The binder covers a patch of β-strands and neighbouring loops on a DUF493 domain-containing protein from Sporocytophaga. The surface mixes nonpolar side chains with polar groups, including exposed backbone that can form hydrogen bonds. The structures here come from computation, and every effect on binding is predicted from those models rather than measured.

The target sequence: MEDKKFKGLQERLEKLSWPSIYMFKFIVPTEKEKELVDIFEGRITEKKYSQKGNYVSVTSTFAVESGDSVLHYYKEASKIEGVVAL

The starting design, a 92-residue minibinder: NIGASKKLIKSIVKKQKKADPGVDEKEGKKIAKEMDDEFYKAVTKSNLNKAELIQKANEILKAFLKKYPSKMKILAVIVTYLLAHYSKFVPN

The predicted pose of the binder on its target:
Amino acid sequence: MEDKKFKGLQERLEKLSWPSIYMFKFIVPTEKEKELVDIFEGRITEKKYSQKGNYVSVTSTFAVESGDSVLHYYKEASKIEGVVAL
Amino acid sequence: NIGASKKLIKSIVKKQKKADPGVDEKEGKKIAKEMDDEFYKAVTKSNLNKAELIQKANEILKAFLKKYPSKMKILAVIVTYLLAHYSKFVPN
Repeated sequence: MEDKKFKGLQERLEKLSWPSIYMFKFIVPTEKEKELVDIFEGRITEKKYSQKGNYVSVTSTFAVESGDSVLHYYKEASKIEGVVAL
Repeated sequence: NIGASKKLIKSIVKKQKKADPGVDEKEGKKIAKEMDDEFYKAVTKSNLNKAELIQKANEILKAFLKKYPSKMKILAVIVTYLLAHYSKFVPN
């Protein structure tokens, strides 16, 4: 069931050449910022807060060796309550 | 001059060592400077936006992989940090 959630993304990633620079962009409630940033394990992140400060957009762009590695980050981010993948 | 500073290059070398403990630091530093030259030329000779810069960074990464086929771990570090650095000098 959970594996089918990412099937479309997986199929798109399989069509790309690897390694490649990939841009990850997620929106979370601001109180979840640290959980999201921790997924990127100290990699560079750019953050933009919503006008009222209730949400934060976190972007991290780095070289990724495979589509499976990209999928790993999406699966980890999906565990965060309120996350939206962009 | 918007090129990578000595401080940034030292930081990249430190991150290379963490990503690949067996790295030859002199070689890793040389390659970082080579890649910085390519970014510098791309940014100063063209009016790139951030999306175009990411596209160019990917081209640079692939060219360096052809030159250094066994060095993916350190190339990934270099391109990531240089992309972040040069992104400050291009528009959205």

The binder meets the target with its third and fourth helices. From helix 3, Asn58 hydrogen-bonds to the backbone of target Ile21, while Lys62 and Leu65 reach the loop holding target Ser17 and Pro19. Helix 4 touches target Pro19, Ile21 and Ile44, along with the stretch from Phe62 to Glu65. All replacements are in the binder. Each mutant is made from, and compared with, the baseline, meaning the best design so far.

What happens with Ala57Ile, in helix 3, where the alanine only grazes target Ile21? The mutant is predicted to bind far worse, and the baseline stays. No reliable docked arrangement emerges. A bulky, branched side chain may be hard to fit here, though there are no dependable contacts to confirm that.

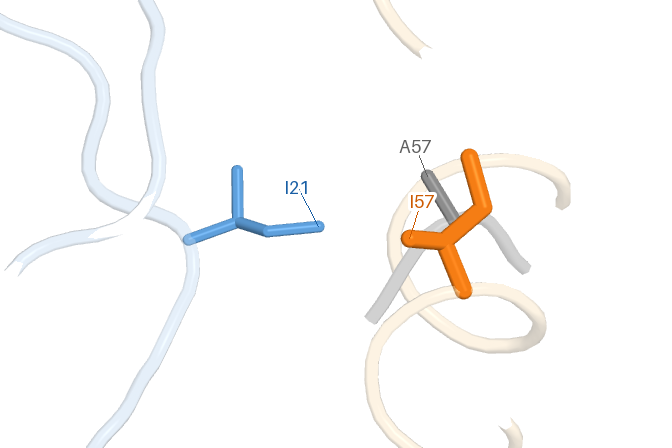
Ala57Ile beside target Ile21, with the old side chain in gray, the new one in orange and target residues in blue. These views use one predicted model apiece and draw its polar contacts as dashes; a bond that most other predictions lack is treated as absent in the text.

How does Leu61Glu fare, given that this helix 3 leucine makes only slight contact with target Ala63? The modelled interface deteriorates sharply, and the replacement is dropped. The binder cannot be placed with confidence. Leucine may sit in a sheltered, nonpolar spot where a carboxylate would lose water without finding a partner.

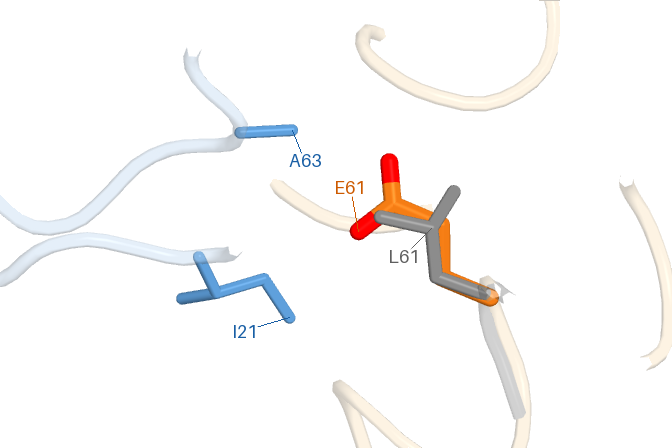
Leu61Glu, laid onto the earlier design's pose, with target Ile21 and Ala63.

What about Leu61Lys with Tyr81Asp, replacing the leucine near target Ala63 and a helix 4 tyrosine that rests on target Ile44? The pair is expected to reduce affinity greatly and is not kept. The model finds no convincing complex. Both replacements put charge beside nonpolar target side chains, so either could be responsible.

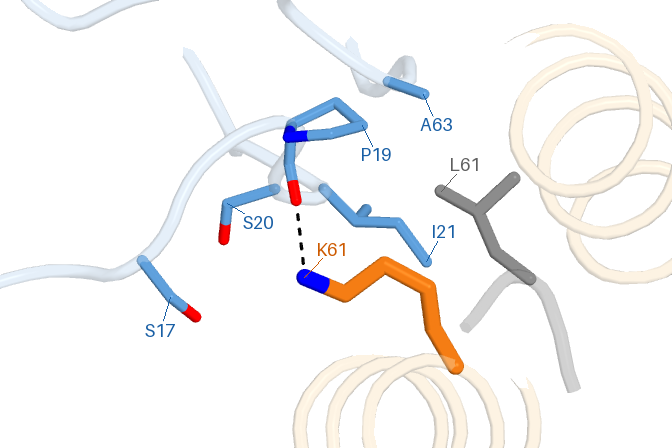
Leu61Lys with target Ser17, Pro19, Ser20, Ile21 and Ala63.

Both Ala57 and helix 4's Val79 face target Ile21, the first lightly and the second closely, so what do Ala57Glu and Val79Ala do together? They are predicted to destabilize the complex severely, and the baseline stands. The binder's position becomes uncertain. Added charge and lost nonpolar bulk could each leave Ile21 poorly covered.

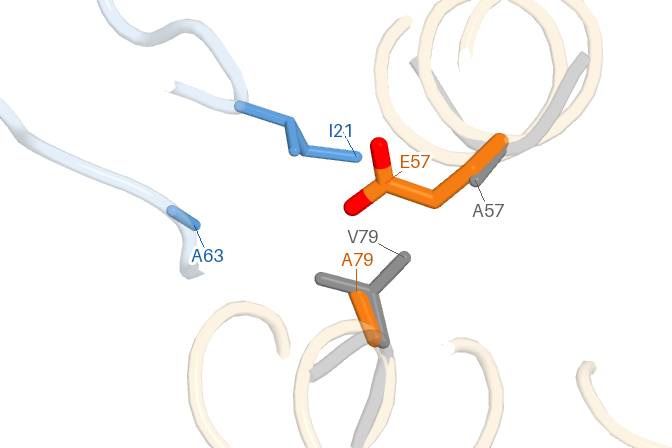
Ala57Glu and Val79Ala, laid onto the earlier design's pose, with target Ile21 and Ala63.

What follows from Leu61Ala and Tyr81Glu, at the positions that brush target Ala63 and lean on target Ile44? This mutant is expected to hurt binding badly and is set aside. It has no trustworthy pose. Losing large side chains from both helices may weaken the interface or the binder's own packing.

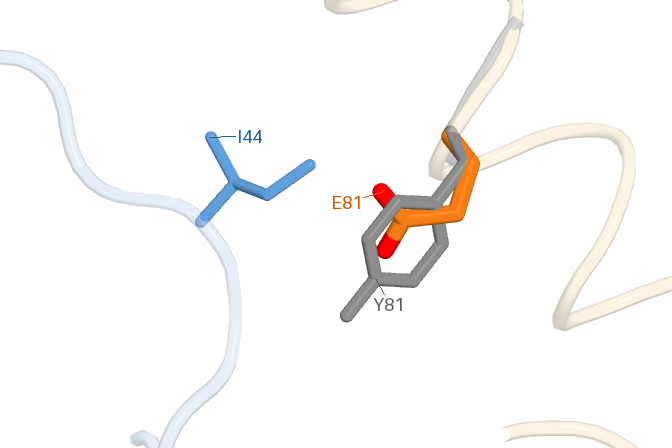
Tyr81Glu, laid onto the earlier design's pose, with target Ile44.

Lys62 hydrogen-bonds to target Ser17, and Val79 lies against target Ile21, so how does Lys62Leu combine with Val79Lys? Predicted binding is far worse, and neither is retained. No clear docking geometry is found. Leucine cannot make the side-chain hydrogen bond, and lysine brings charge to a nonpolar contact, but their effects cannot be separated.

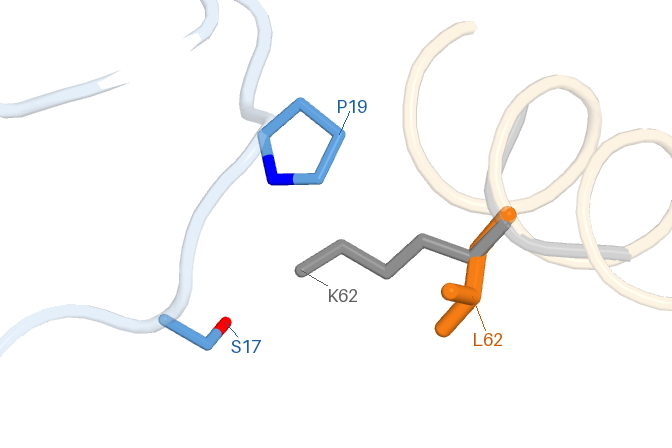
Lys62Leu, laid onto the earlier design's pose, with target Ser17 and Pro19.

What comes of Met72Lys and Ala84His in helix 4, where the methionine touches target Pro19 and Glu65 and the alanine just reaches target Ile44? The modelled interface improves, and this mutant becomes the baseline. Lys72 keeps the Pro19 contact, His84 settles against Ile44, and binder Leu61 now meets target Ser20. Histidine plausibly fills space that alanine left empty, while lysine offers a long nonpolar stem and a positive charge near Glu65. Neither can be credited alone.

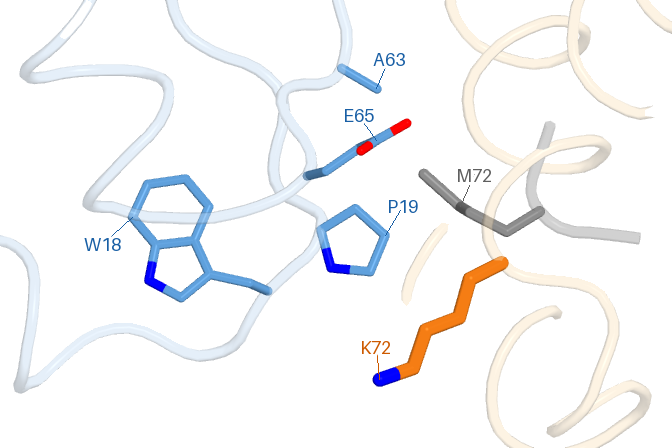
Met72Lys with target Trp18, Pro19, Ala63 and Glu65.

With His84 resting on target Ile44, what does His84Gln change? Predicted affinity is about the same, so histidine stays. Glutamine also lies against Ile44, suggesting that this contact needs a side chain with enough reach but not necessarily a ring.

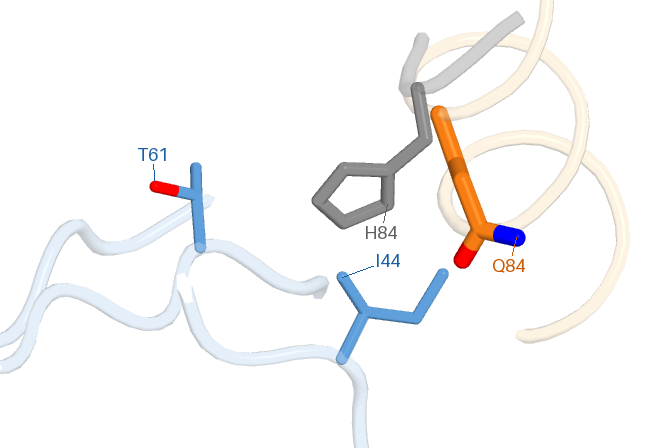
His84Gln with target Ile44 and Thr61.

What is the effect of Lys62Gln, now that the lysine only skims target Ser17? The modelled interface is essentially as good as before, and the baseline keeps lysine. Glutamine hydrogen-bonds to the backbone of target Pro19 without an evident gain, perhaps because such a bond merely replaces one with water. Positive charge seems dispensable here.

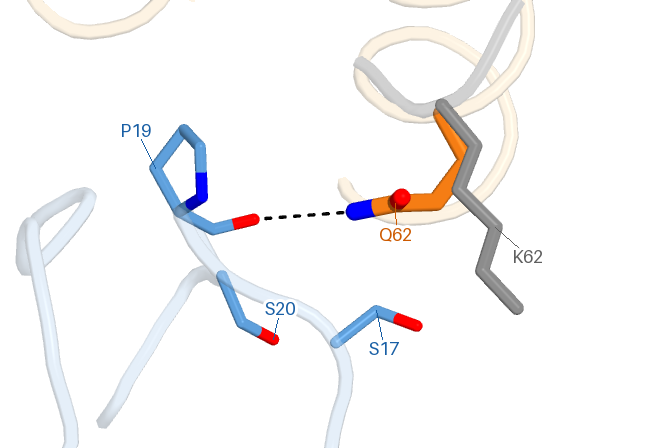
Lys62Gln with target Ser17, Pro19 and Ser20.

How does Leu65Trp perform, at a helix 3 position that sits against target Pro19? It is predicted to bind worse and is not adopted. Tryptophan still touches Pro19, and binder Leu61 shifts toward that proline and away from target Ser20, while binder Lys72 loses its Pro19 contact. The large ring appears to disturb its neighbours.

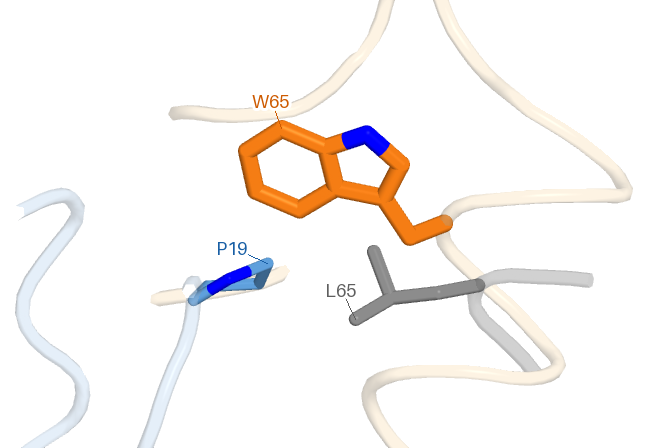
Leu65Trp with target Pro19.

And Leu65Ile, replacing the same leucine on target Pro19? It is expected neither to help nor to hurt appreciably, so leucine remains. Isoleucine preserves the proline contact, although binder Leu61 leaves target Ser20. Set beside tryptophan, this suggests that size matters more here than branching.

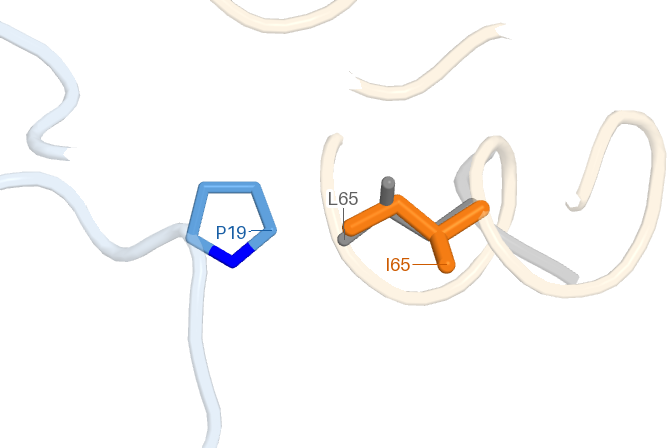
Leu65Ile with target Pro19.

What do Ala57Pro and Val79Ile do, where the alanine grazes target Ile21 and the valine presses on it? The modelled interface deteriorates drastically, and both are discarded. No dependable complex is obtained. Proline lacks the backbone NH that a helix needs and may distort the binder right beside Asn58, but the extra bulk at position 79 could also contribute.

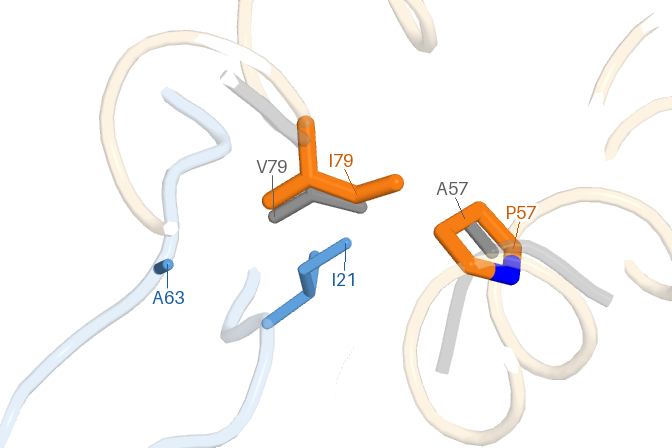
Val79Ile and Ala57Pro with target Ile21 and Ala63.

Lys6 in helix 1 has no lasting target contact, and Leu83 in helix 4 lies on target Ile21, so what results from Lys6Glu with Leu83Phe? The pair is expected to enhance affinity and is carried into the baseline. Phe83 rests on target Thr61, which binder His84 now touches too. Binder Ile54 gains target Met23, and Asn58 gains target Ser20 as Leu61 loses it. Glu6 remains away from the target, so the broad aromatic ring is the likelier cause, though it is not tested alone.

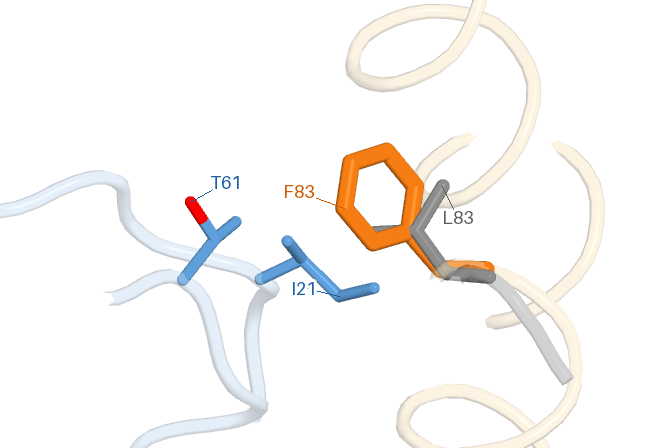
Leu83Phe with target Ile21 and Thr61.

What about Ala57Ile with Thr80Val, changing the alanine near target Ile21 and a helix 4 threonine that touches target Phe62 and hydrogen-bonds to the backbone of target Ala63? The mutant is predicted to destabilize the complex greatly, and the baseline is unchanged. Ile57 does lie against Ile21, and Val80 against Ala63, but valine has no hydroxyl for the backbone bond. Binder His84 also loses both its packing on target Thr61 and its hydrogen bond to that residue's backbone. These losses probably matter, yet Ala57Ile fares very poorly alone, so valine's share is unknown.

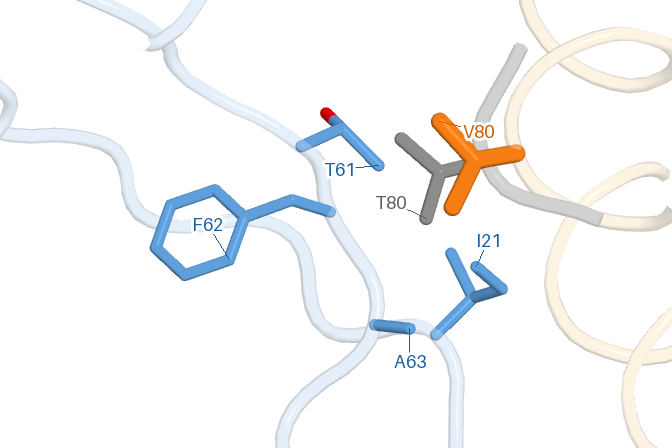
Thr80Val with target Ile21, Thr61, Phe62 and Ala63.

What happens with Ala76Met, where the helix 4 alanine scarcely reaches target Ala63? This mutant is predicted to bind far better and becomes the baseline. Methionine contacts target Pro19, Ala63, Val64 and Glu65, while binder Ile54 gives up a contact with target Thr61. The long, flexible side chain probably fills a gap between the proline loop and the end of the strand.

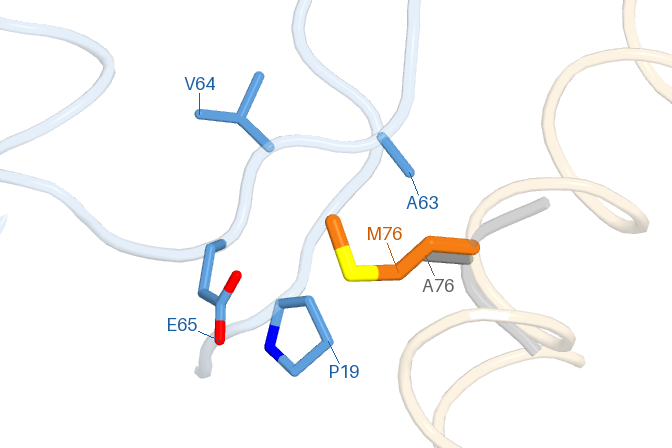
Ala76Met with target Pro19, Ala63, Val64 and Glu65.

Lys72 now touches target Pro19 and forms a salt bridge with target Glu65, while Met76 spans target Pro19, Ala63, Val64 and Glu65, so how do Lys72Met and Met76Leu fare? They are expected to reduce affinity and are not kept. Met72 holds on to Pro19 but cannot form the salt bridge, and Leu76 retains methionine's contacts except Val64. Lost charge pairing, shorter reach or both may explain the decline.

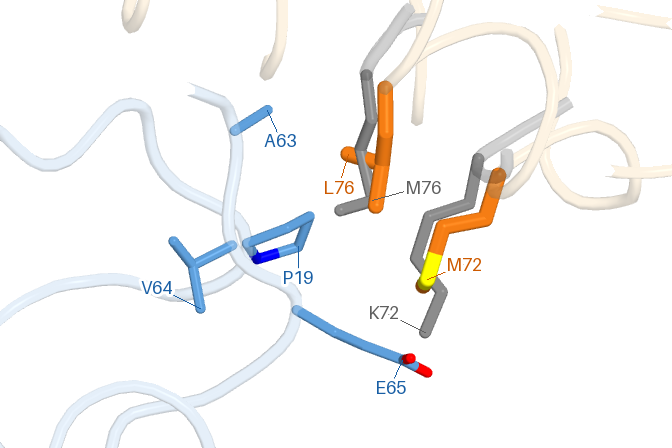
Met76Leu and Lys72Met with target Pro19, Ala63, Val64 and Glu65.

What of Leu61Tyr with Met76Trp, when both original residues lie on target Pro19 and the methionine also covers target Ala63 through Glu65? The pair is expected to hurt binding severely, leaving the baseline in place. The model cannot settle on a complex. Two rigid aromatic groups may overfill the space around the proline.

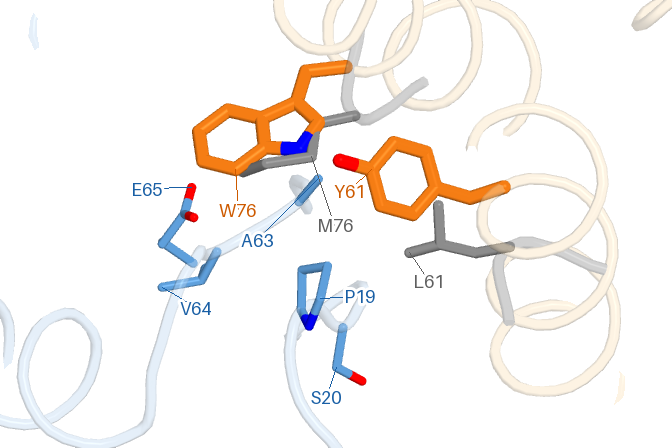
Met76Trp and Leu61Tyr with target Pro19, Ser20, Ala63, Val64 and Glu65.

How do Leu61Trp and Met76Val compare, replacing those same neighbours of target Pro19? Predicted binding is again far worse, and the mutant is dropped. Its placement on the target is unreliable. Tryptophan may crowd the site and valine may fall short of the strand, so enlarging one residue while shrinking the other evidently need not preserve the fit.

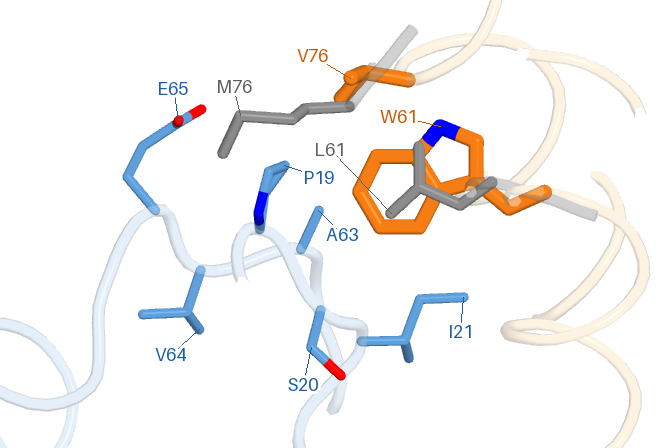
Leu61Trp and Met76Val with target Pro19, Ser20, Ile21, Ala63, Val64 and Glu65.

What does Leu61Tyr do by itself, in place of the leucine on target Pro19? The modelled interface deteriorates markedly, and leucine stays. Tyrosine touches target Pro19 and Ala63, and binder Lys62 hydrogen-bonds to target Ser17. However, binder Lys72 loses Pro19, and Met76 loses both Pro19 and target Val64. The ring seems to take up space that methionine uses better, which could also account for much of the outcome when it is paired with Met76Trp.

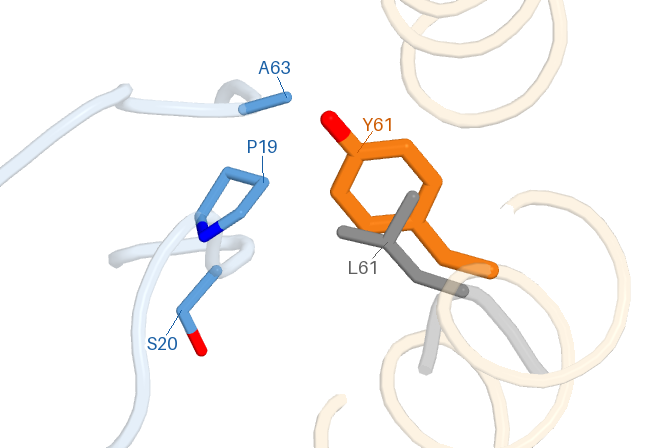
Leu61Tyr with target Pro19, Ser20 and Ala63.

The best design overall is the baseline established by Ala76Met, which also carries Lys6Glu, Met72Lys, Leu83Phe and Ala84His. It is predicted to bind far better than the starting design, and its interface is modelled with confidence.

Its sequence: NIGASEKLIKSIVKKQKKADPGVDEKEGKKIAKEMDDEFYKAVTKSNLNKAELIQKANEILKAFLKKYPSKKKILMVIVTYLFHHYSKFVPN

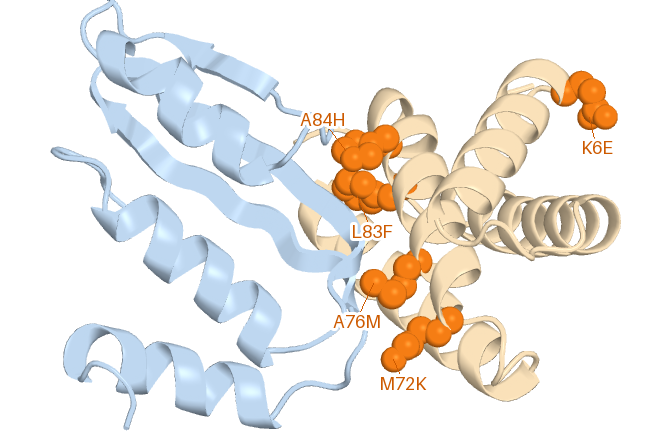
The whole final complex, with the target in pale blue, the binder in pale orange and side chains that differ from the start as orange spheres.

The predictions favor a close nonpolar fit around target Pro19. Binder position 76 does best with methionine, which reaches across to target Ala63, Val64 and Glu65, and this is the clearest gain from a single replacement. Beside it, the models prefer leucine at 61, leucine or isoleucine at 65, and lysine at 72, where it can pair with target Glu65. Position 62 accepts lysine or glutamine.

Along the strands, the favored design covers target Ile21 with Val79 and Phe83, Met23 with Ile54, and Ile44 with Tyr81 and His84, for which glutamine is a comparable substitute in an earlier baseline. Phe83 and His84 also rest on target Thr61. Binder Asn58, Thr80 and His84 hydrogen-bond to the backbone of target Ile21, Ala63 and Thr61, respectively, so polar groups look worth keeping there, although their individual contributions are not established.

The predictions argue against enlarging Ala57, putting charge at 61, or crowding target Pro19 with aromatic rings at 61 or 65. Charge at 79 or 81 and proline at 57 also look risky, though they appear only alongside other replacements. Added bulk is favored where it fills a gap and leaves the neighbouring contacts intact.